# Reading a nanobody interface on RanGAP, swap by swap

The surface at stake is a mixed one: two strands and their loops offer serines, a lysine and an arginine, while a neighbouring helix offers two phenylalanines and a glutamate. It belongs to a Ran GTPase-activating protein (RanGAP) from Fuerstiella marisgermanici, and the binder covering it is a nanobody. Everything below, structures and gains and losses alike, is a computational estimate; nothing was measured at the bench.

Target, RanGAP: MRWPWGEGGLNCVQAMPALEMLYLDNSQISDESFSEFAANCSSSNPKLSAVFLENCAITDASKAALLQLVQHPSMSKLRLTGTKISRAVFEELFAAAPELSFSYGIGGGAEE

Starting nanobody: QVQLQESGGGLVQAGGSLRLSCAASGSTSSIQAMGWYRQAPGKEREQVAGINTLGTIRYADSVKGRFTISRDNDTVYLQMNSLKPEDTAVYYCAASEYYNLYREGDWAYWGQGTQVTVSS

Computed backbone of the complex, before any changes:
């Protein structure tokens, strides 16, 4: 599922029990909206296995939400490249779920 | 696009040592893990070792204590000591944009391979 970026939260995702992949790349999703999604995803989206957040503006305020997300039983992939998540928070996520396929680091607009 | 170039393979007697190198070039800032796989004739390809940019390291049980993986920037090394004839294989360098060292499907980039032959 690709999310057309704009206003509003992820509330519509709660009605998608067959969802396997959530594409939020380059979206303006807030820490608050992401937190609401993460709190509900294990019940609302039991098949969810991949979440793509490349170049999203989520910050370390989303740490608890991200820790919830990586505990989702079907979760296998989480792309965090280009977010505002600090390396320290990423290291905590990796330590909590080292078997997940994480991407992390400088995203679009970064010096290469 | 990432290109991987292996070097250091060759023929060595059992008990000997070899050091493999793999240099990555191209869009290397996306690489978060590098590693080594090997394939002997008639066998499936298997992971030998992997390392990520956090310093996490994994070895196959068959090489633990004999092989050492290390990384210096965009170059990964495999020091192979106490070599045995069963280590004979083509050794492939691989790279991933993911930190996980266990998912074979995450390794998107592969070198051409370098032959290691251990005579008895």
């Amino acid at each position: 599922m690709r999310w057309p970026w704009g206003e509003g939260g992820l509330n519509c995702v709660q009605a998608m029990p067959a969802l396997e992949m959530l594409y939020l790349d380059n979206s303006q999703i807030s820490d608050e909206s992401f937190s609401e999604f993460a709190a509900n995803c294990s019940s609302s989206n039991p098949k969810l296995s991949a979440v793509f957040l490349e170049n999203c503006a989520i910050t370390d305020a989303s740490k608890a939400a991200l820790l919830q997300l990586v505990q989702h039983p079907s979760m296998s992939k989480l792309r965090l490249t280009g977010t505002k998540i600090s390396r320290a928070v990423f290291e905590e996520l990796f330590a909590a779920a080292p078997e997940l396929s994480f991407s992390y680091g400088i995203g679009g607009g970064a010096e290469e | 696009q990432v290109q991987l170039q292996e070097s250091g393979g060759g023929l060595v007697q059992a008990g000997g040592s070899l050091r493999l190198s793999c240099a990555a070039s191209g869009s290397t800032s996306s690489i978060q893990a590098m590693g080594w796989y090997r394939q002997a004739p008639g066998k499936e390809r298997e992971q030998v070792a992997g390392i990520n940019t956090l310093g996490t390291i994994r070895y196959a049980d068959s090489v633990k204590g004999r092989f050492t993986i290390s990384r210096d920037n965009d170059t990964v090394y495999l020091q192979m000591n106490s070599l045995k004839p069963e280590d004979t294989a083509v050794y492939y360098c691989a790279a991933s944009e993911y930190y996980n060292l266990y998912r074979e499907g995450d390794w998107a980039y592969w070198g051409q391979g370098t032959q290691v032959t251990v005579s008895s």

Numbering is sequential along each chain, so the nanobody numbers are not Kabat or IMGT numbers.

In the starting model, most of the work fell to the nanobody's CDR3. Its Y98 and Y99 lay against the target's strand residues F102 and S103 and helix residues F90 and F94, E97 paired with the target's R79, and N100, R103 and D106 hydrogen-bonded around the loop and strand from P98 to S101. CDR2 added L54 on the helix, and CDR1 added S29 and Q32 at the edge. Each round below changed the best design so far, called the reference.

## 1. D106->S

D106 sits late in CDR3, where it hydrogen-bonded to the target's S101. This swap traded its acidic side chain for a short, neutral one. Predicted affinity was lower, so the reference stayed as it was. The model gave no trustworthy placement for S106, so its contacts can't be read. A likely reason is the loss of the negative charge, which suits a polar strand with K77 nearby.

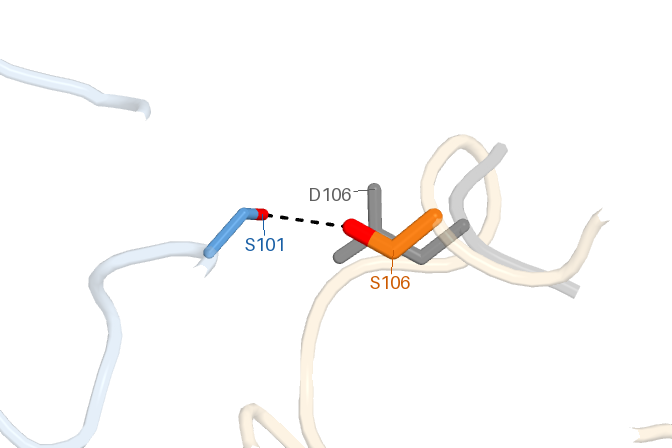
Close-up of D106->S, with the old side chain in gray, the new one in orange and the target's S101 in blue. Each close-up shows one of several predicted models, with close polar atoms joined by dashes; the description keeps to bonds found in a majority of the models.

## 2. Y99->S + D106->Y

Y99, in the middle of CDR3, packed on the target's F90, F94, F102 and Y104, and its backbone paired with that of F102. D106 still held its hydrogen bond to S101. The pair of swaps was a poorer predicted binder, and neither was kept. Neither new residue was placed reliably. Serine has no ring to set among four aromatic residues, which probably hurt, but the change at D106 came along with it and the two effects can't be separated.

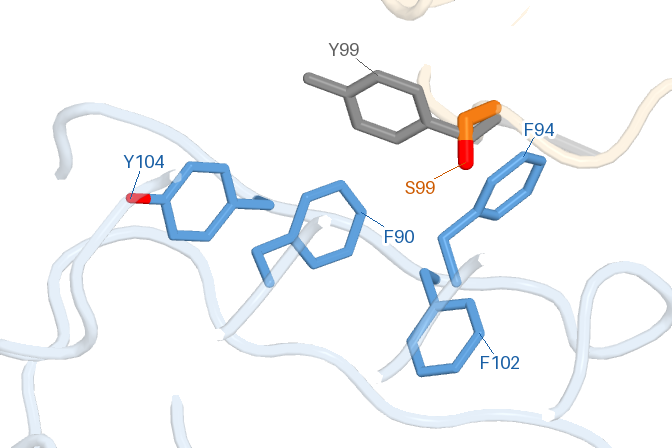
Close-up of Y99->S, laid onto the earlier design's pose, with the target's F90, F94, F102 and Y104.

## 3. T53->I + E97->F

T53 in CDR2 had no steady contact with the target. E97, at the start of the CDR3 contacts, formed a salt bridge with the target's R79. Together the swaps were predicted to impair binding, and the reference was retained. The modelled positions of I53 and F97 were too uncertain to interpret. The plainest inference is that a neutral phenylalanine can't replace the charge pairing with R79, though I53 may have contributed.

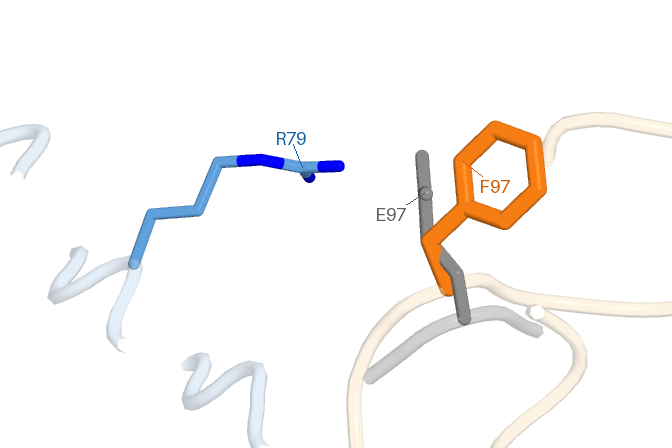
Close-up of E97->F, with the target's R79.

## 4. Q32->G + L54->Y + N100->R

This round touched three loops. Q32 in CDR1 hydrogen-bonded to the backbone of the target's Y104, L54 in CDR2 packed on E91 and F94 of the helix, and N100 in CDR3 hydrogen-bonded to the backbone of P98 and E99 while resting on E99 and L100. Predicted binding was reduced, and all three swaps were dropped. No dependable pose emerged for any of them. Tyrosine's extra bulk over leucine may have suited the helix less well, but with three changes at once the blame can't be assigned.

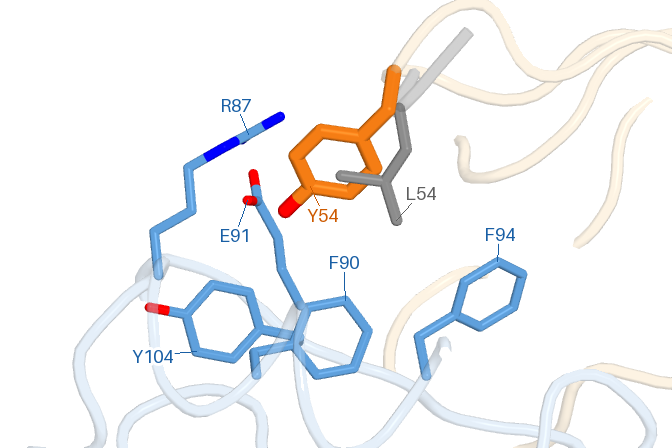
Close-up of L54->Y, laid onto the earlier design's pose, with the target's R87, F90, E91, F94 and Y104.

## 5. L54->W

Here L54 changed alone, from a mid-sized aliphatic side chain to the largest aromatic one. In the reference it packed on the target's E91 and F94. The swap was expected to hurt, and L54 stayed. W54 had no reliable modelled placement, so there are no new contacts to compare. Since greasiness was kept and size was not, excess bulk is the likelier problem.

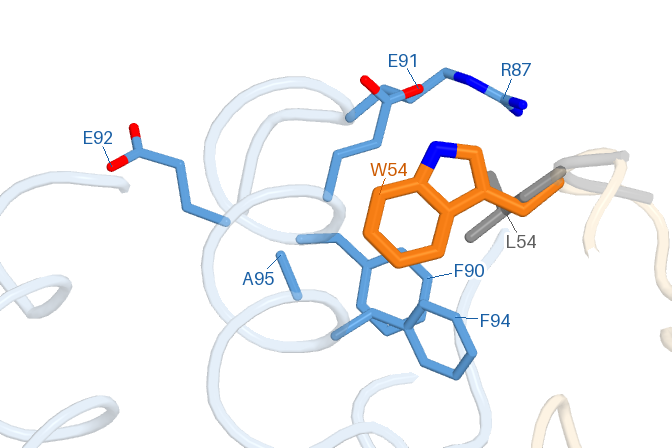
Close-up of L54->W, laid onto the earlier design's pose, with the target's R87, F90, E91, E92, F94 and A95.

## 6. S29->T + T56->L

S29 in CDR1 hydrogen-bonded to E112, near the end of the target chain. T56 in CDR2 only grazed F94. Predicted binding was essentially unchanged, and the reference was not updated. T29 lost its steady contact, while L56 now packed on F94. One reading is that a small polar loss and a small greasy gain cancelled out, but the swaps were not tested apart.

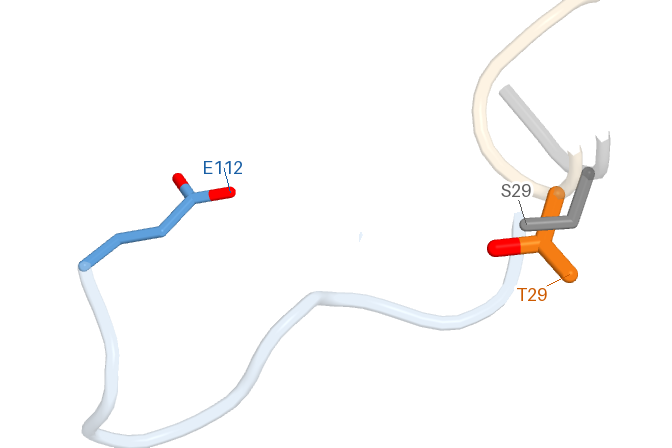
Close-up of S29->T, with the target's E112.

## 7. T53->K + R103->K

T53 still had no steady contact. R103, in CDR3, packed on the target's S76 and hydrogen-bonded to S101 and to the backbone of E99. With both positions changed to lysine, predicted affinity was far higher, and both swaps were carried into a new reference. K103 hydrogen-bonded to S76, through both its side chain and its backbone, and to S101, but no longer to E99. K53 made only a slight contact with R87, and the unchanged L54 now also packed on F90. Lysine keeps arginine's positive charge in a slimmer side chain, which may suit the serines here, although the share owed to each swap is unknown.

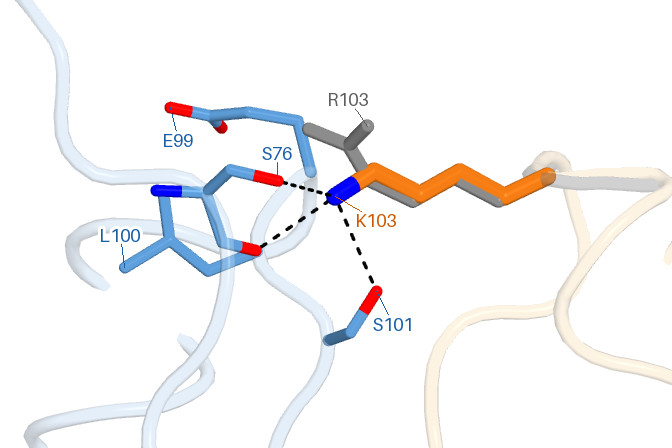
Close-up of R103->K, with the target's S76, E99, L100 and S101.

## 8. N52->T

N52 in CDR2 lay at the fringe of the interface, with no more than a light touch on the target's F94. Its replacement, threonine, is similar in size but branched and without the amide. This was a far poorer predicted binder, and N52 was restored. T52 could not be placed with confidence. So slight a contact doesn't explain so large a drop; a role for N52 in holding the CDR2 loop is possible, but the contacts do not show it.

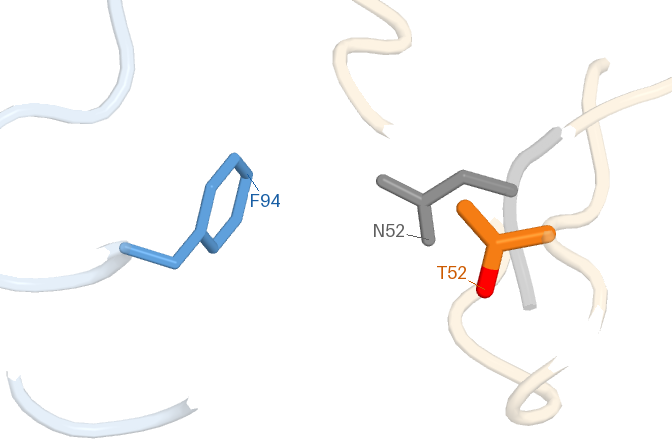
Close-up of N52->T, with the target's F94.

## 9. K53->R + D106->S

K53, brought in by round 7, touched R87 lightly, and D106 again hydrogen-bonded to S101. The combination was predicted to bind less well, and the reference kept K53 and D106. R53 made the same slight contact as the lysine had. S106 merely brushed S101, and the neighbouring K103 lost its hydrogen bond to the side chain of S76. The weakened polar contact at 106 is the likelier cause, in line with round 1, but R53 can't be cleared.

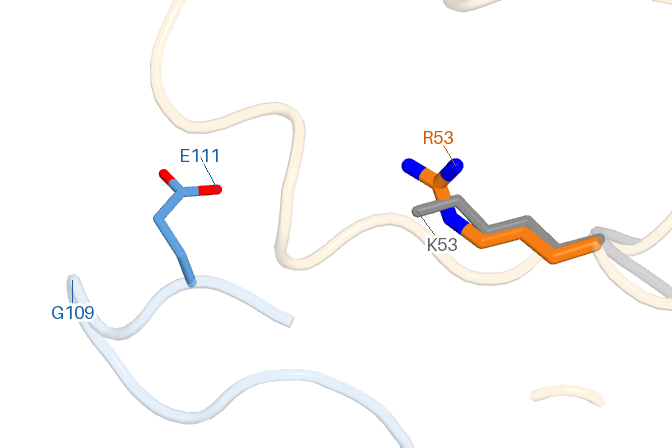
Close-up of K53->R, with the target's G109 and E111.

## 10. Y98->G

Y98 lay along the target's strands, packing on K77, R79, S101, F102 and S103 and hydrogen-bonding to R79. Glycine removed that entire side chain. Predicted binding was reduced by a wide margin, and Y98 stayed. The model offered no firm pose for G98. As this was a single swap, the inference is fairly direct: glycine has neither a ring to cover the strands nor a hydroxyl to reach R79.

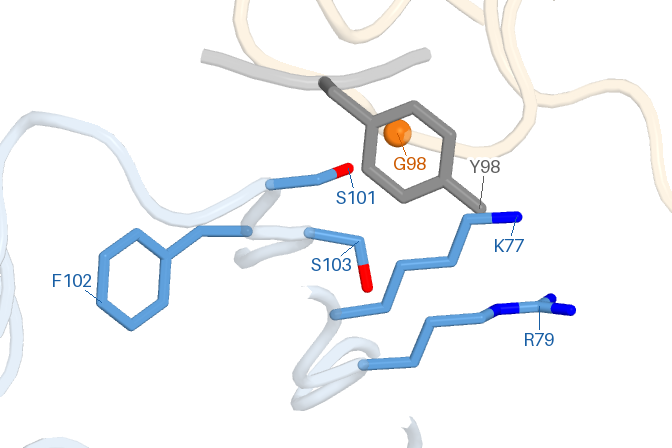
Close-up of Y98->G, with the target's K77, R79, S101, F102 and S103.

## 11. L54->K + Y99->L + K103->T

All three residues were in contact with the target. L54 packed on F90, E91 and F94; Y99 packed on F90, F94 and Y104 and kept its backbone pairing with F102; K103 hydrogen-bonded to S76 and S101. Changing them together was expected to hurt badly, and none was kept. None of the new side chains had a credible placement. The set put a charge against phenylalanines, removed an aromatic ring and removed a positive charge; any of these could plausibly cost affinity, and the round can't rank them.

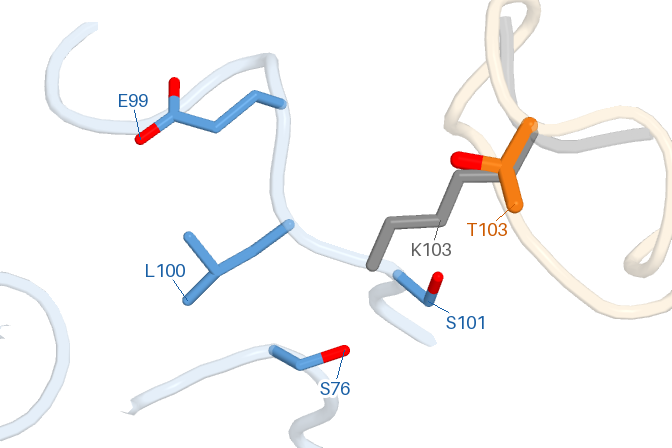
Close-up of K103->T, laid onto the earlier design's pose, with the target's S76, E99, L100 and S101.

## 12. Q32->S

Q32 in CDR1 hydrogen-bonded to the backbone of the target's Y104. Serine is also polar but much shorter. Predicted affinity was higher, and S32 joined the reference. Yet the contacts got thinner: S32 only skimmed Y104, and K103 lost its hydrogen bond to the side chain of S76, keeping the one to its backbone. The listed contacts therefore don't explain the gain. A smaller polar residue may simply sit more easily at this edge.

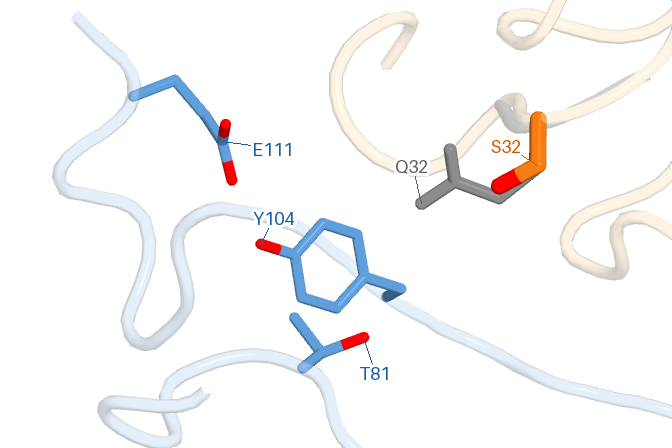
Close-up of Q32->S, with the target's T81, Y104 and E111.

## 13. S32->I + E97->W

The newly installed S32 touched Y104 lightly, and E97 held its salt bridge with R79. The swaps put large, greasy side chains at both positions. They were predicted to impair binding severely, and both were discarded. Some contacts were in fact gained: I32 packed on S103, K103 regained its hydrogen bond to S76, and D106 formed a salt bridge with K77. W97, however, made only faint contacts with R79, F102 and S103. Losing the charge pairing with R79 probably outweighed the gains, as round 3 also suggested, though I32 may share the blame.

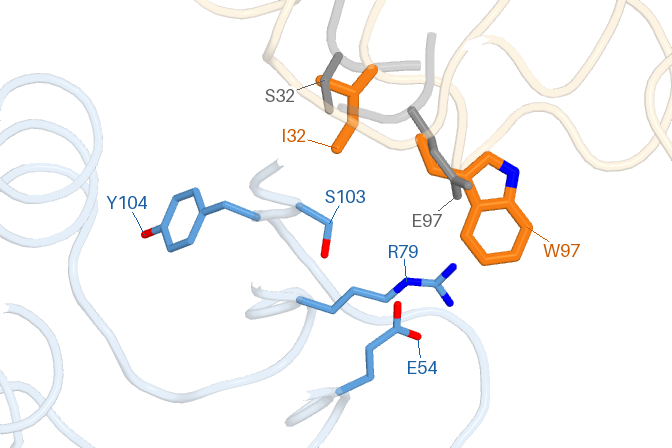
Close-up of S32->I and E97->W, with the target's E54, R79, S103 and Y104.

## 14. N100->L + D106->Q

N100 packed on the target's E99 and hydrogen-bonded to its backbone, while D106 hydrogen-bonded to S101. Leucine gave up polarity, and glutamine gave up negative charge. The result was a far poorer predicted binder, and the reference was unchanged. Neither residue's new position was modelled reliably. Loss of charge at 106 fits the earlier rounds there, but how much N100->L added is unknown.

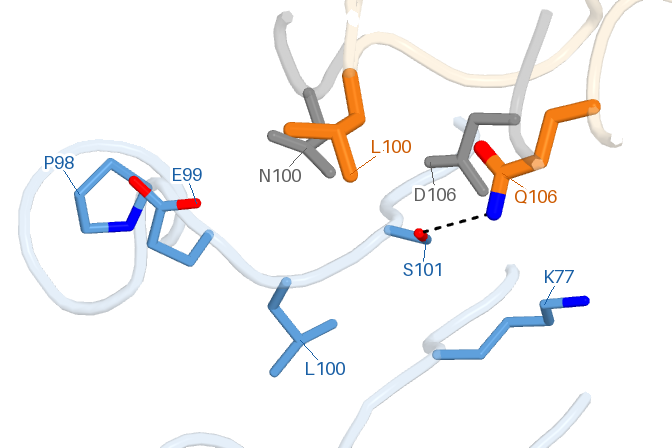
Close-up of N100->L and D106->Q, with the target's K77, P98, E99, L100 and S101.

## 15. A108->G

A108, at the far end of CDR3, had no steady contact with the target. Glycine removed just its methyl group. Predicted binding was about the same, and A108 was kept. G108 made no steady contact either, which fits a position facing away from the interface's main work.

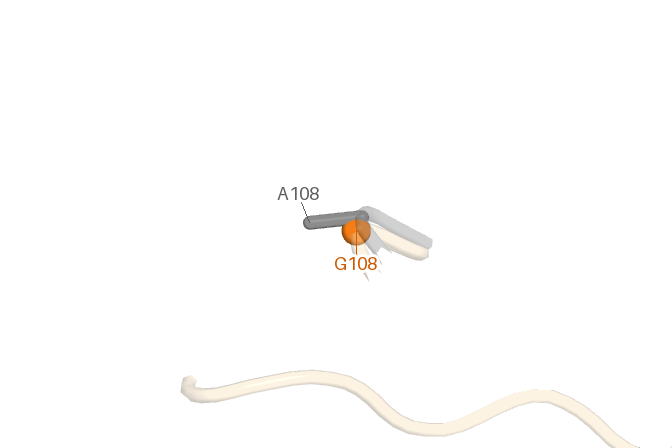
Close-up of A108->G, where no target residue is close enough to be drawn.

## 16. K53->T + T56->N + A108->G

K53 now hydrogen-bonded to R87 through its own backbone, T56 grazed F94, and A108 remained out of contact. The first swap returned position 53 to its starting residue. Predicted binding was reduced, and all three were rejected. T53 kept only a slight contact with R87, and N56 touched F94 much as T56 had. Since A108->G alone had made no real difference, suspicion falls on 53 or 56. The lost hydrogen bond points towards 53 without proving it, because threonine has a backbone too.

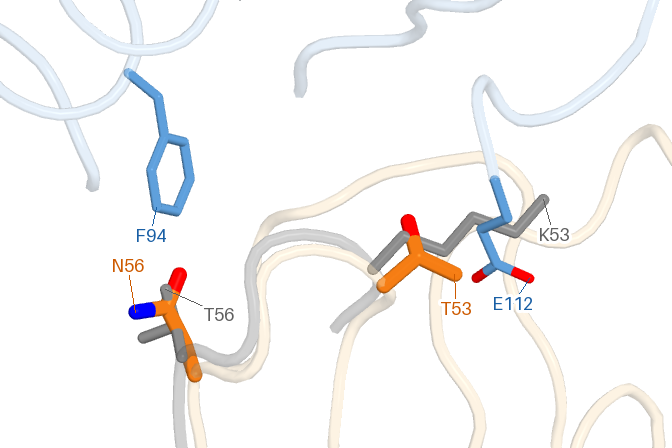
Close-up of K53->T and T56->N, with the target's F94 and E112.

## 17. S30->G + Y102->I + G105->S

None of these three residues, one in CDR1 and two in CDR3, had a steady contact with the target. Together they were predicted to improve binding, and all three were carried forward. I102 now packed on E99, while G30 and S105 still made no steady contact. N100 lost its hydrogen bond to the backbone of E99. The new packing by I102 may have helped, but the three swaps were never separated.

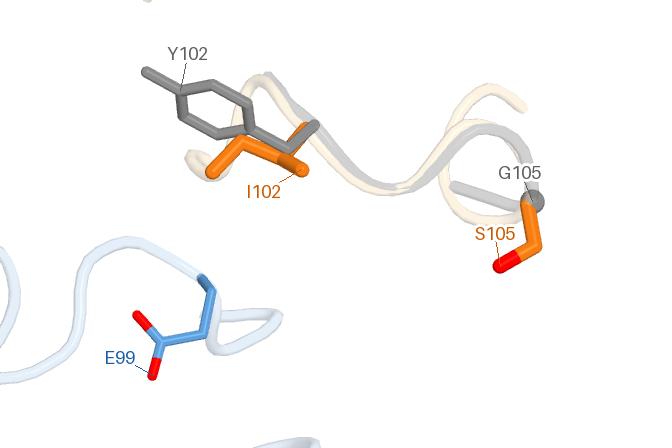
Close-up of Y102->I and G105->S, with the target's E99.

## The design that came out ahead

The best design was the one from round 17. It carried S30->G, Q32->S, T53->K, Y102->I, R103->K and G105->S, and its predicted affinity was far higher than the starting nanobody's.

Final nanobody: QVQLQESGGGLVQAGGSLRLSCAASGSTSGISAMGWYRQAPGKEREQVAGINKLGTIRYADSVKGRFTISRDNDTVYLQMNSLKPEDTAVYYCAASEYYNLIKESDWAYWGQGTQVTVSS

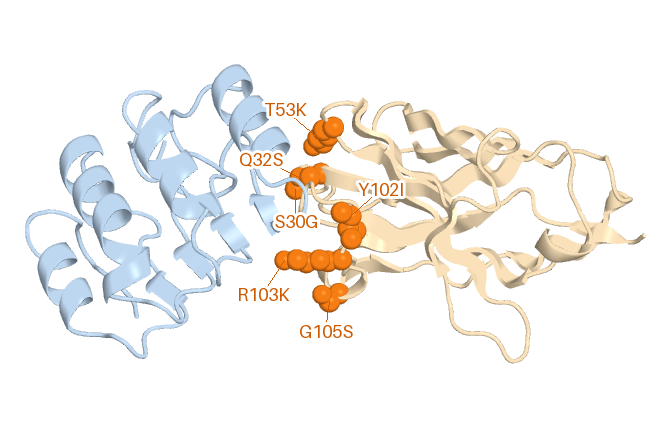
The whole final complex, with the target in pale blue, the binder in pale orange and the side chains that differ from the start as orange spheres.

## What this target wants from a binder

The predictions favor a CDR3 that reads the strands with aromatic rings and well-placed charges. Y98 has the clearest case, since cutting it to glycine alone was very costly. Y99 looks similar among F90, F94 and Y104, though serine and leucine were tried there only alongside other swaps. Opposite R79 they favor an acidic residue: both neutral aromatics at 97 went with losses, each time with a partner swap. Position 106, facing S101 with K77 nearby, also favors aspartate. Serine there hurt by itself, and tyrosine and glutamine fared no better in company.

On the helix, a mid-sized greasy side chain at 54 suits F90, E91 and F94. Tryptophan was worse alone, and tyrosine and lysine were worse in combinations. N52 is best left alone, even though its contacts don't say why.

Near S76 and S101, lysine at 103 is favored, with the caution that it arrived together with K53. At 32, small and polar beat the longer glutamine, while glycine and isoleucine appeared only in losing sets. N100 is safest kept, but its hydrogen bond to E99 seems dispensable, since the best design lacks it.

What to avoid is bulk at 54, neutral residues at 97 and 106, and the loss of the ring at 98. Counting contacts is also a poor guide: round 12 improved the prediction while losing some, and round 13 worsened it while gaining others.